The target was a type II toxin-antitoxin system VapC family toxin from Sphingomonas.

Target sequence: MRLLLDTHFLIWMVIDPGEIGRREKVLISRNDLVVSPVSIWELRNKWQKHGGNKSRRDLLDPSVALAYVIGTGLELAPLTGEDCAAALDTLMPHHDPFDEMLLIHAQRLGAKLLTRDTQLVDHPLAISA

Starting antibody Fv, with the heavy and light chains each numbered sequentially: VH: EVQLQQSGAELVKPGASVKLSCKASGYTFTSPEMYWVKQRPGQGPEWIGEILPGLGLVKFNEKFKSKATLTVDKSSSTAYIQLSSLTSEDSAVYYCSSESEADPGLFLMAYWGQGTTLTVSS VL: DVVMTQTPKFLLVSAGDRVTITCKASQSVKNSLAWYQQKPGQSPKLLIYYASSRYTGVPDRFTGSGYGTDFTFTISAVQAEDLAVYFCQQSYSDPWTFGGGTKLEIK

Predicted starting complex, target first:
Amino acid sequence: MRLLLDTHFLIWMVIDPGEIGRREKVLISRNDLVVSPVSIWELRNKWQKHGGNKSRRDLLDPSVALAYVIGTGLELAPLTGEDCAAALDTLMPHHDPFDEMLLIHAQRLGAKLLTRDTQLVDHPLAISA
Amino acid sequence: EVQLQQSGAELVKPGASVKLSCKASGYTFTSPEMYWVKQRPGQGPEWIGEILPGLGLVKFNEKFKSKATLTVDKSSSTAYIQLSSLTSEDSAVYYCSSESEADPGLFLMAYWGQGTTLTVSS
Amino acid sequence: DVVMTQTPKFLLVSAGDRVTITCKASQSVKNSLAWYQQKPGQSPKLLIYYASSRYTGVPDRFTGSGYGTDFTFTISAVQAEDLAVYFCQQSYSDPWTFGGGTKLEIK
């Protein structure tokens, strides 16, 4: 299957790979990985607001993240205007615009969103180890 | 048949660095975890860490985090361990070990290389 | 780190004897425990995983049991080829840790 990485998994792959559990690595190694530009933009948003705060573990320079994706040959799937306007077939239990767009992108790609978010793991388009 | 062929014995001076290799064959190199283990004479083995070769994702025993660097060359199906700032405490046999691709999610050190003897001597 | 304590450290037995080796963990590792055989001059060989499961090709005279902190490895009728050092290893908690080993010699 195709796995769309949530933004935390991308951060961990780049700066803290030891955070990724072994069962998550089984999923990662057995499936085709996809990165969404939504994650790059989420990183940009956080980086612009908090880039000097070294205590934040969810911060990564978006240019560094993009270089990692290109350098490792991970698929960066284009996001379209149609994606941005699309409705999610199954609603989320909470409203986070980045999570919503990640799920919409997964929906179009026929992918599952790899996430640890306990509010998302029961969503039909979400998967966890 | 799965094989892990390790590089030959090394004799090095204190303070130097060394890079040991482990060439894999007989399975899809990128999917199973590759483990590294240190064993000093008369002692139990020590787990150094692991690497997922397809993405280069590493995890370390904290004891070795500043000592060891784990890398792979996917085109040659070869894993490497580089050991830095060598001391006599680093003299040991170093093993690579692979999990079985047939048993994903069991996290077994199922296949072992023959080991590389490292001697750090002044 | 989870400390794995093996006993005994050394065994001298006759062919045909029953051998029992114990491994104690300093905290629960549930069933995430493996046993290895290391013959002189060789790399370790996986015998038992998940406390009691025999790995492929391992003779049925090798058995394991236990859960939590107390584990037992048994050779029901020792053969001359079983001369080796035996190690337990836990895989429940990082870092993975090994016991100190049990050297088995045959008279």

All structures and binding effects described here were predicted from computer models of the interface, not measured.

In round 1, heavy K59D with light W96Y was likely a major setback. In the baseline, the starting design, heavy K59 had rested on target G18 with its positive charge near target R22, and light W96 had lain against that same arginine. Aspartate might have relieved the repulsion, but tyrosine offered a smaller ring to the arginine. The variant could not be placed reliably on the target, so neither idea could be checked.

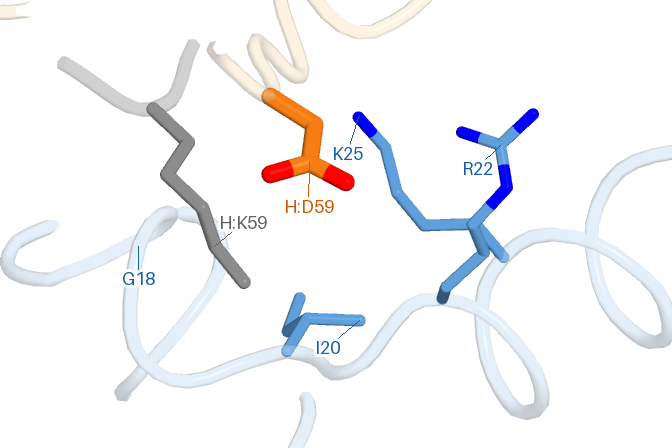
Heavy K59D beside target G18, I20, R22 and K25, with the old side chain in gray, the new one in orange and target residues in blue. Throughout, dashed lines are the polar contacts of just the one model drawn; the text goes by what most predictions agree on, which may be fewer bonds.

Round 2 combined heavy L52F, heavy V58A and light W96Y, a steep downgrade to predicted binding. Heavy L52 had sat against target K25 and S29, while heavy V58 had only grazed target P17 and G18. No dependable binding mode emerged. Phenylalanine may have crowded the helix, although the recurrence of light W96Y also raised suspicion about losing the tryptophan.

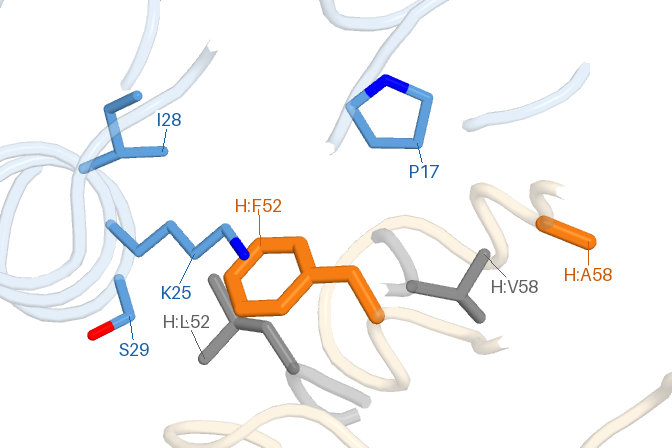
Heavy L52F and V58A with target P17, K25, I28 and S29.

The round 3 variant, carrying heavy L52A, P104G and F107P, was predicted to associate far less readily than the baseline. Besides shortening heavy L52, it altered two CDR-H3 residues: P104, which had leaned on target R30, and F107, which had covered target R22, R23 and V26. Its placement was uncertain. Lost nonpolar surface and a reshaped loop were both plausible causes.

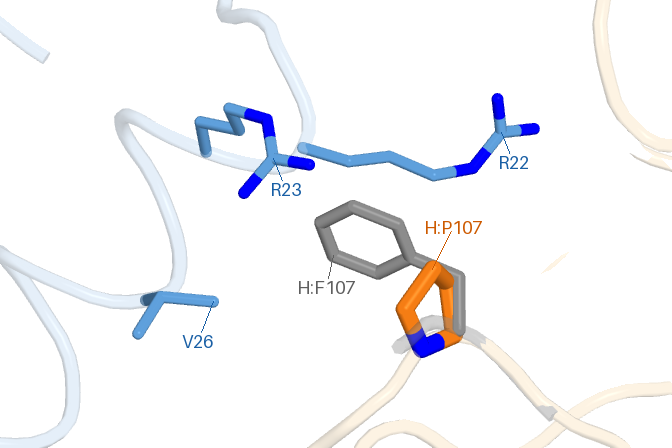
Heavy F107P, overlaid on the baseline pose, with target R22, R23 and V26.

In round 4, heavy G105E with light W96R was probably a severe setback. Heavy G105 had only brushed target R23 and V26, and a glutamate there could in principle have paired with the arginine. Light W96R, however, put a positive charge where an aromatic ring had met target R22. Repulsion was a reasonable guess, but the model gave no trustworthy complex in which to examine it.

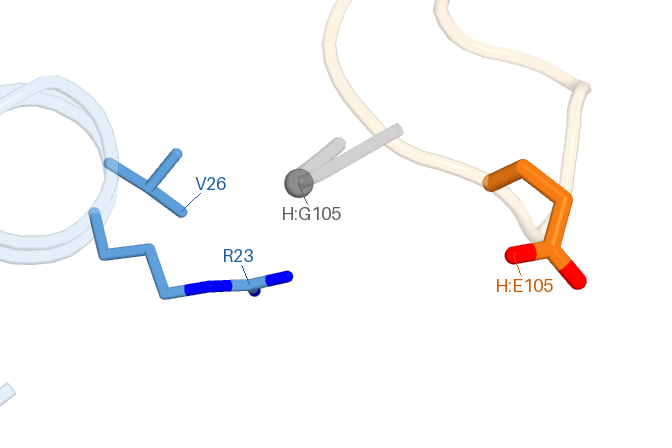
Heavy G105E, superimposed on the baseline pose, near target R23 and V26.

Round 5 paired heavy S31N with light D94N and amounted to a large downgrade in modelled binding. Heavy S31 had made only glancing contact with target S29, whereas light D94 had formed a salt bridge with target R22. Asparagine preserved the shape of aspartate without its charge, which may have mattered, although the variant's position on the target remained unresolved.

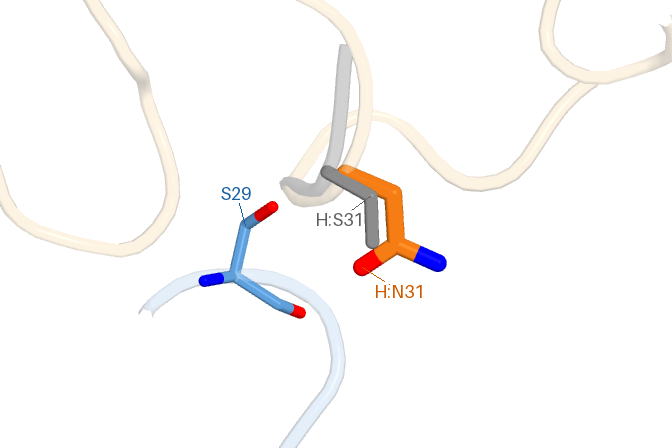
Heavy S31N, placed on the baseline pose, next to target S29.

With heavy K59S and P104K, the round 6 variant was expected to associate much less readily than the baseline. Serine removed the positive charge near target R22, but also the long side chain that had reached target G18. Lysine introduced a new positive charge where proline had met target R30. No convincing arrangement was found, and the two effects could not be separated.

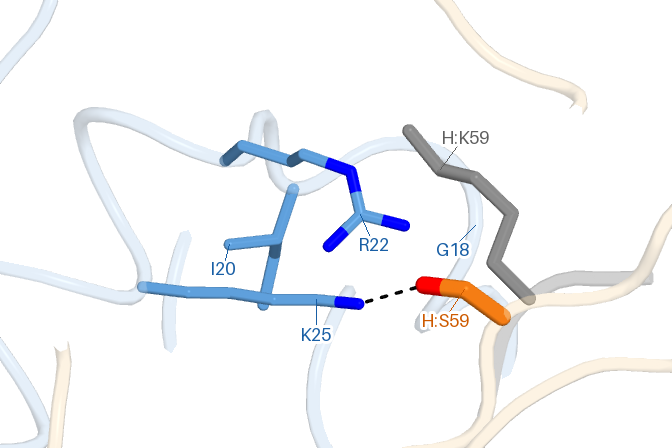
Heavy K59S with target G18, I20, R22 and K25.

In round 7, heavy P104D with F107V was likely a substantial setback. Aspartate offered a complementary charge to target R30 but gave up the rigid proline ring, and valine was probably too short to span target R22, R23 and V26 as phenylalanine had. These explanations stayed tentative because the variant had no well-defined binding mode.

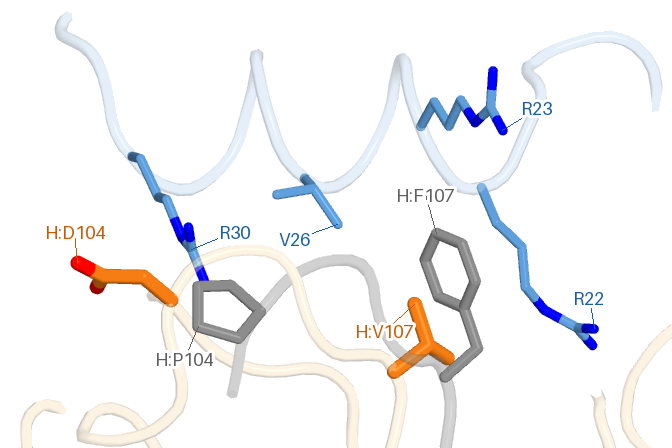
Heavy F107V and P104D with target R22, R23, V26 and R30.

Round 8 brought together heavy S31G, heavy L55I and light D94Y, a sharp downgrade to computed binding. Heavy L55 had hovered at the edge of a largely hydrophobic patch formed by target M13, I28, L33, Y68 and L74, and isoleucine added no bulk with which to fill it. Tyrosine removed the charge that light D94 had presented to target R22. Again, the complex could not be modelled with confidence.

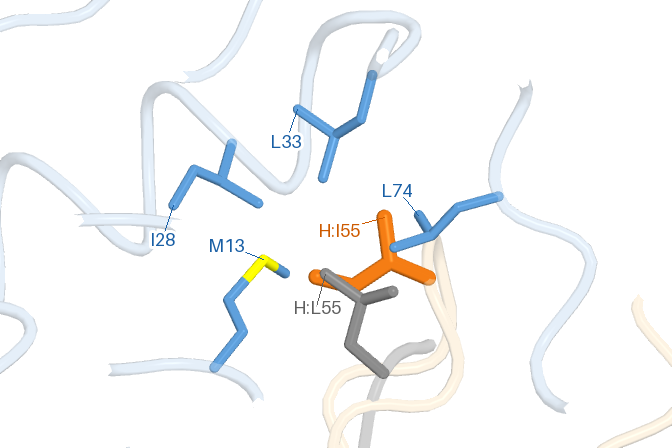
Heavy L55I facing target M13, I28, L33 and L74.

The round 9 variant, heavy L55F with V58L, was predicted to associate less readily than the baseline. The larger ring of heavy F55 settled against target M13, I28, L33 and L74, while heavy L58 skimmed target P17 and G18 much as valine had. Nearby, heavy L57 gained contact with target I20. Heavy K59 traded its packing on target G18 for a hydrogen bond to that residue's backbone and no longer lay close to target R22. These mostly favorable-looking contacts did not explain the decline.

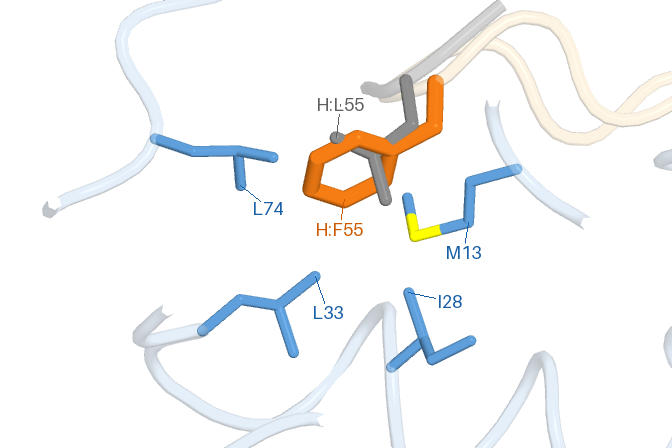
Heavy L55F with target M13, I28, L33 and L74.

In round 10, heavy S31T with light D94E was probably a major setback. Both mutations were conservative: threonine added a methyl group near target S29, and glutamate kept the negative charge while lengthening the side chain. No reliable pose was obtained. If the light-chain mutation was responsible, the salt bridge to target R22 depended on reach as well as charge.

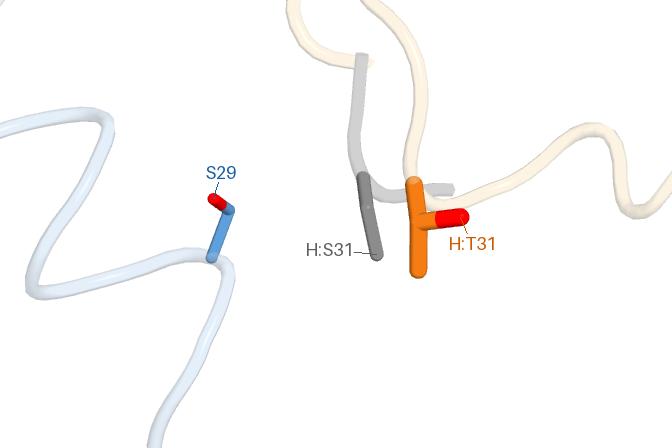
Heavy S31T beside target S29.

Round 11 combined heavy S31E and F107T, a large downgrade to predicted binding. Glutamate placed a charge near target S29, and threonine replaced the ring over target R22, R23 and V26 with a small polar group. The model could not settle on an interface, as in the earlier variants that had given up this phenylalanine.

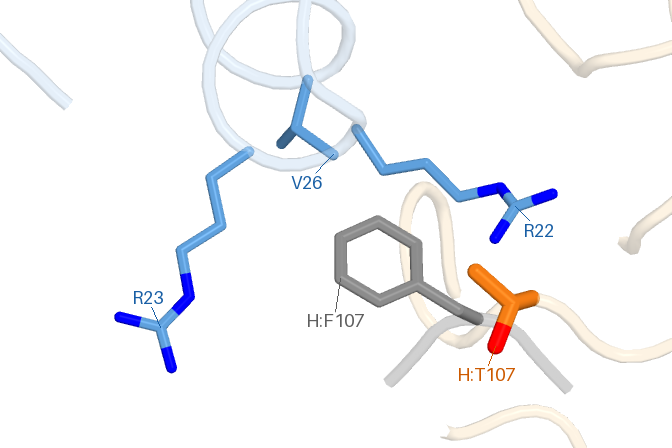
Heavy F107T with target R22, R23 and V26.

The round 12 variant, heavy G54R with L55F, was expected to associate more readily than the baseline. Heavy G54 had made no lasting contact, but arginine reached across target S29 and hydrogen-bonded to the backbone of target I28, S29 and N31. Carbonyl groups at the end of a helix often lack partners and suit such a donor. Heavy F55 again covered target M13, I28, L33 and L74, while heavy L57 lost contact with target K25. Comparison with round 9 suggested that the arginine helped, although that variant had also carried heavy V58L. Both mutations entered the baseline.

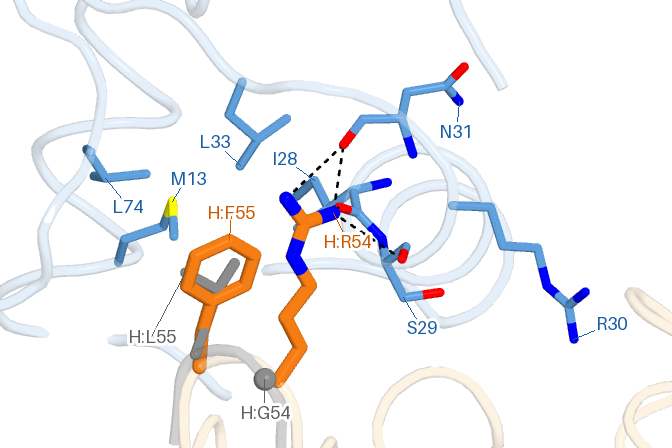
Heavy L55F and G54R with target M13, I28, S29, R30, N31, L33 and L74.

In round 13, heavy S31R, heavy F107N and light D94L together were likely a severe setback. In the new baseline, heavy S31 had hydrogen-bonded through its backbone to target S29 and rested on target R30, so arginine risked charge repulsion there. The other mutations removed both a ring and an acid from around target R22. With no credible complex, the loss could not be assigned to any one of them.

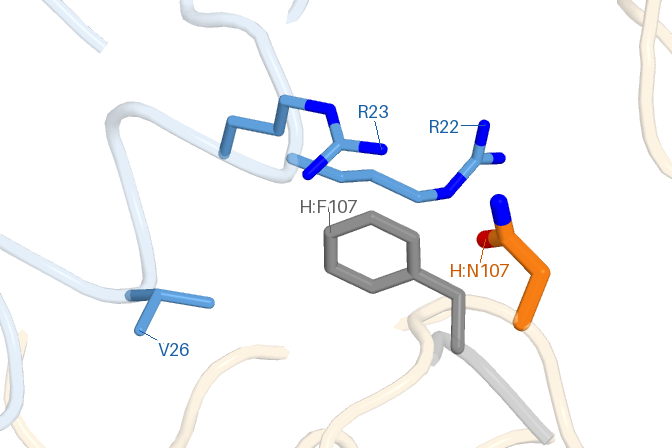
Heavy F107N, overlaid on the baseline pose, with target R22, R23 and V26.

Round 14 introduced heavy S31T, V58P and S100D, an upgrade to modelled binding. Heavy T31 kept the backbone hydrogen bond to target S29 and the contact with target R30, and now also packed against target S29. Heavy P58 pressed on target P17, which valine had only grazed, and may have stiffened CDR-H2. Heavy D100 made no persistent contact, whereas serine had brushed target R30. Closer packing plausibly contributed, but no mutation was isolated. The tolerance of threonine here pointed to light D94E as the likelier problem in round 10, albeit in a different background. All three mutations were carried forward.

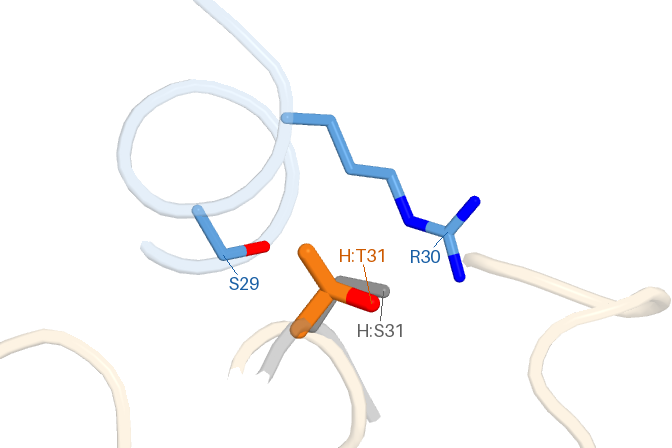
Heavy S31T with target S29 and R30.

With heavy P32S, E33L and E99P, the round 15 variant was predicted to associate less readily than the baseline. Leucine gave up the salt bridge between heavy E33 and target K25 and leaned on target R22 instead. Heavy S32 came into faint contact with target R30, and heavy position 99 stayed out of steady contact. The backbone hydrogen bond to target S29 moved from heavy T31 to heavy T30, heavy L57 left target M13, and heavy K59 drew away from target R22. The lost charge pair and a shifted CDR-H1 may have outweighed the new contacts.

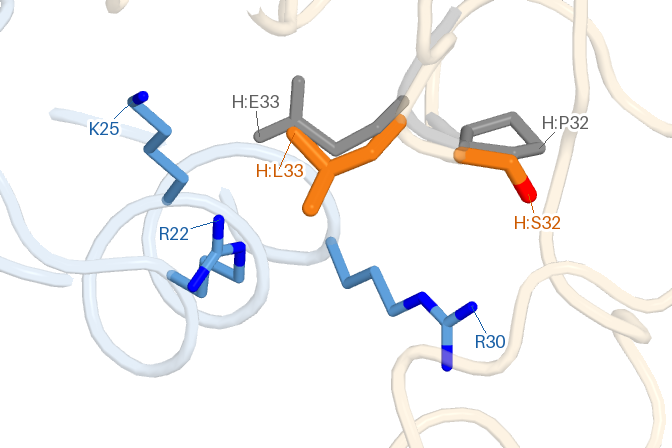
Heavy E33L and P32S with target R22, K25 and R30.

In round 16, heavy T31E with P104D was probably a setback. Heavy E31 retained the backbone hydrogen bond to target S29 and the contact with target R30, but not threonine's packing on target S29. Heavy D104 lost the contact that proline had made with target R30, and the backbone hydrogen bond from heavy E101 to that arginine also disappeared. Neither new acid formed a salt bridge, suggesting that fit mattered more than added charge around target R30.

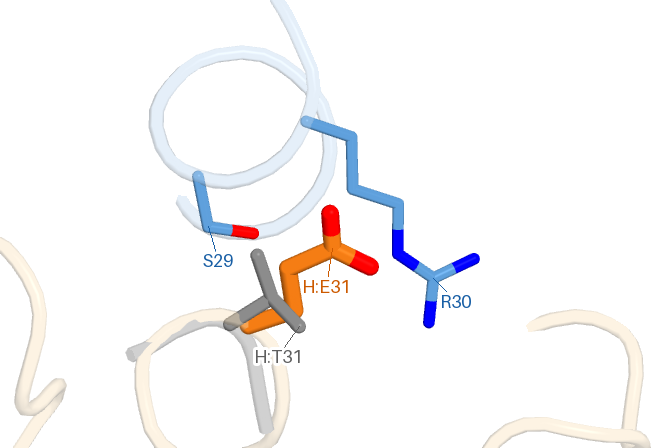
Heavy T31E with target S29 and R30.

Round 17 paired heavy L52A with L106I, a downgrade to computed binding. Alanine still touched target K25 but no longer reached target S29, and heavy T31 lost both its hydrogen bond and its packing there. Heavy position 106 had no stable contact before or after. Leucine at heavy position 52 therefore seemed to help seat the helix, although an indirect effect of L106I could not be excluded.

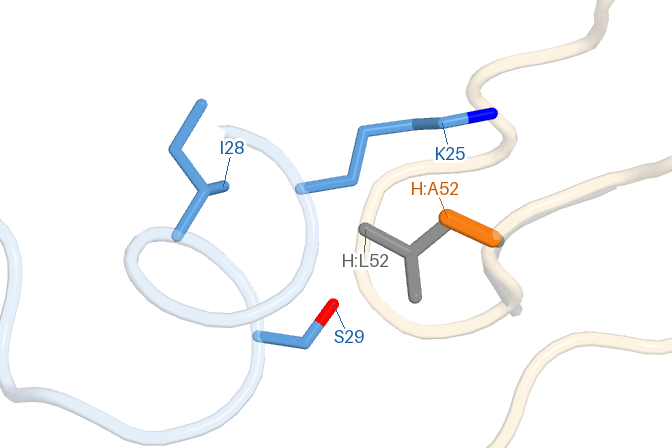
Heavy L52A with target K25, I28 and S29.

The best design was the round 14 variant, carrying heavy S31T, G54R, L55F, V58P and S100D with an unchanged light chain. Its interface was modelled with confidence, and it was predicted to bind far better than the starting design.

Its sequence was: VH: EVQLQQSGAELVKPGASVKLSCKASGYTFTTPEMYWVKQRPGQGPEWIGEILPRFGLPKFNEKFKSKATLTVDKSSSTAYIQLSSLTSEDSAVYYCSSEDEADPGLFLMAYWGQGTTLTVSS VL: DVVMTQTPKFLLVSAGDRVTITCKASQSVKNSLAWYQQKPGQSPKLLIYYASSRYTGVPDRFTGSGYGTDFTFTISAVQAEDLAVYFCQQSYSDPWTFGGGTKLEIK

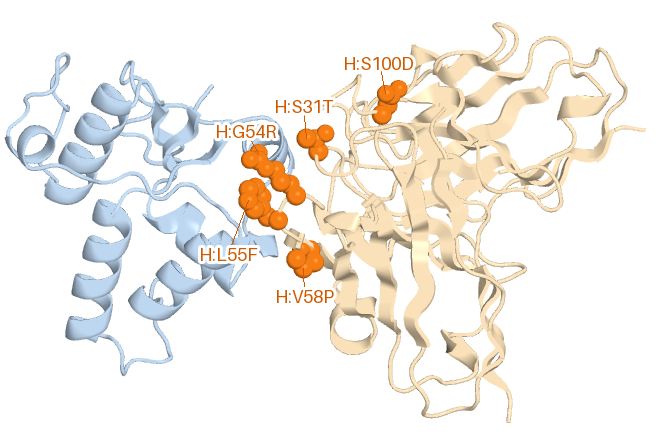
The complete final complex, with the target in pale blue, the binder in pale orange and side chains that differ from the start as orange spheres.

Overall, the predictions favored a binder that met the target's basic helix with both acids and aromatic rings. Heavy E33, heavy E50 and light D94 paired with target R22 or K25, light W96 lay against target R22, and heavy F107 spanned target R22, R23 and V26. Around target S29 and R30, they favored close-fitting, uncharged side chains at heavy T31, L52 and P104, supported by backbone hydrogen bonds from heavy T31 and E101. The gains came with a long hydrogen-bond donor at heavy position 54 for the backbone of target I28, S29 and N31, combined with an aromatic ring at heavy position 55 for target M13, I28, L33 and L74. Nonpolar heavy L57 and P58 covered target P17.

The predictions disfavored variants that replaced heavy F107, light D94 or light W96, even conservatively, as well as those that removed the charge of heavy E33, resized heavy L52 or lost the proline at heavy position 104. Variants that removed the like charge at heavy K59 also fared poorly. Because every round changed several residues at once, these preferences were inferred from combinations rather than established for single positions.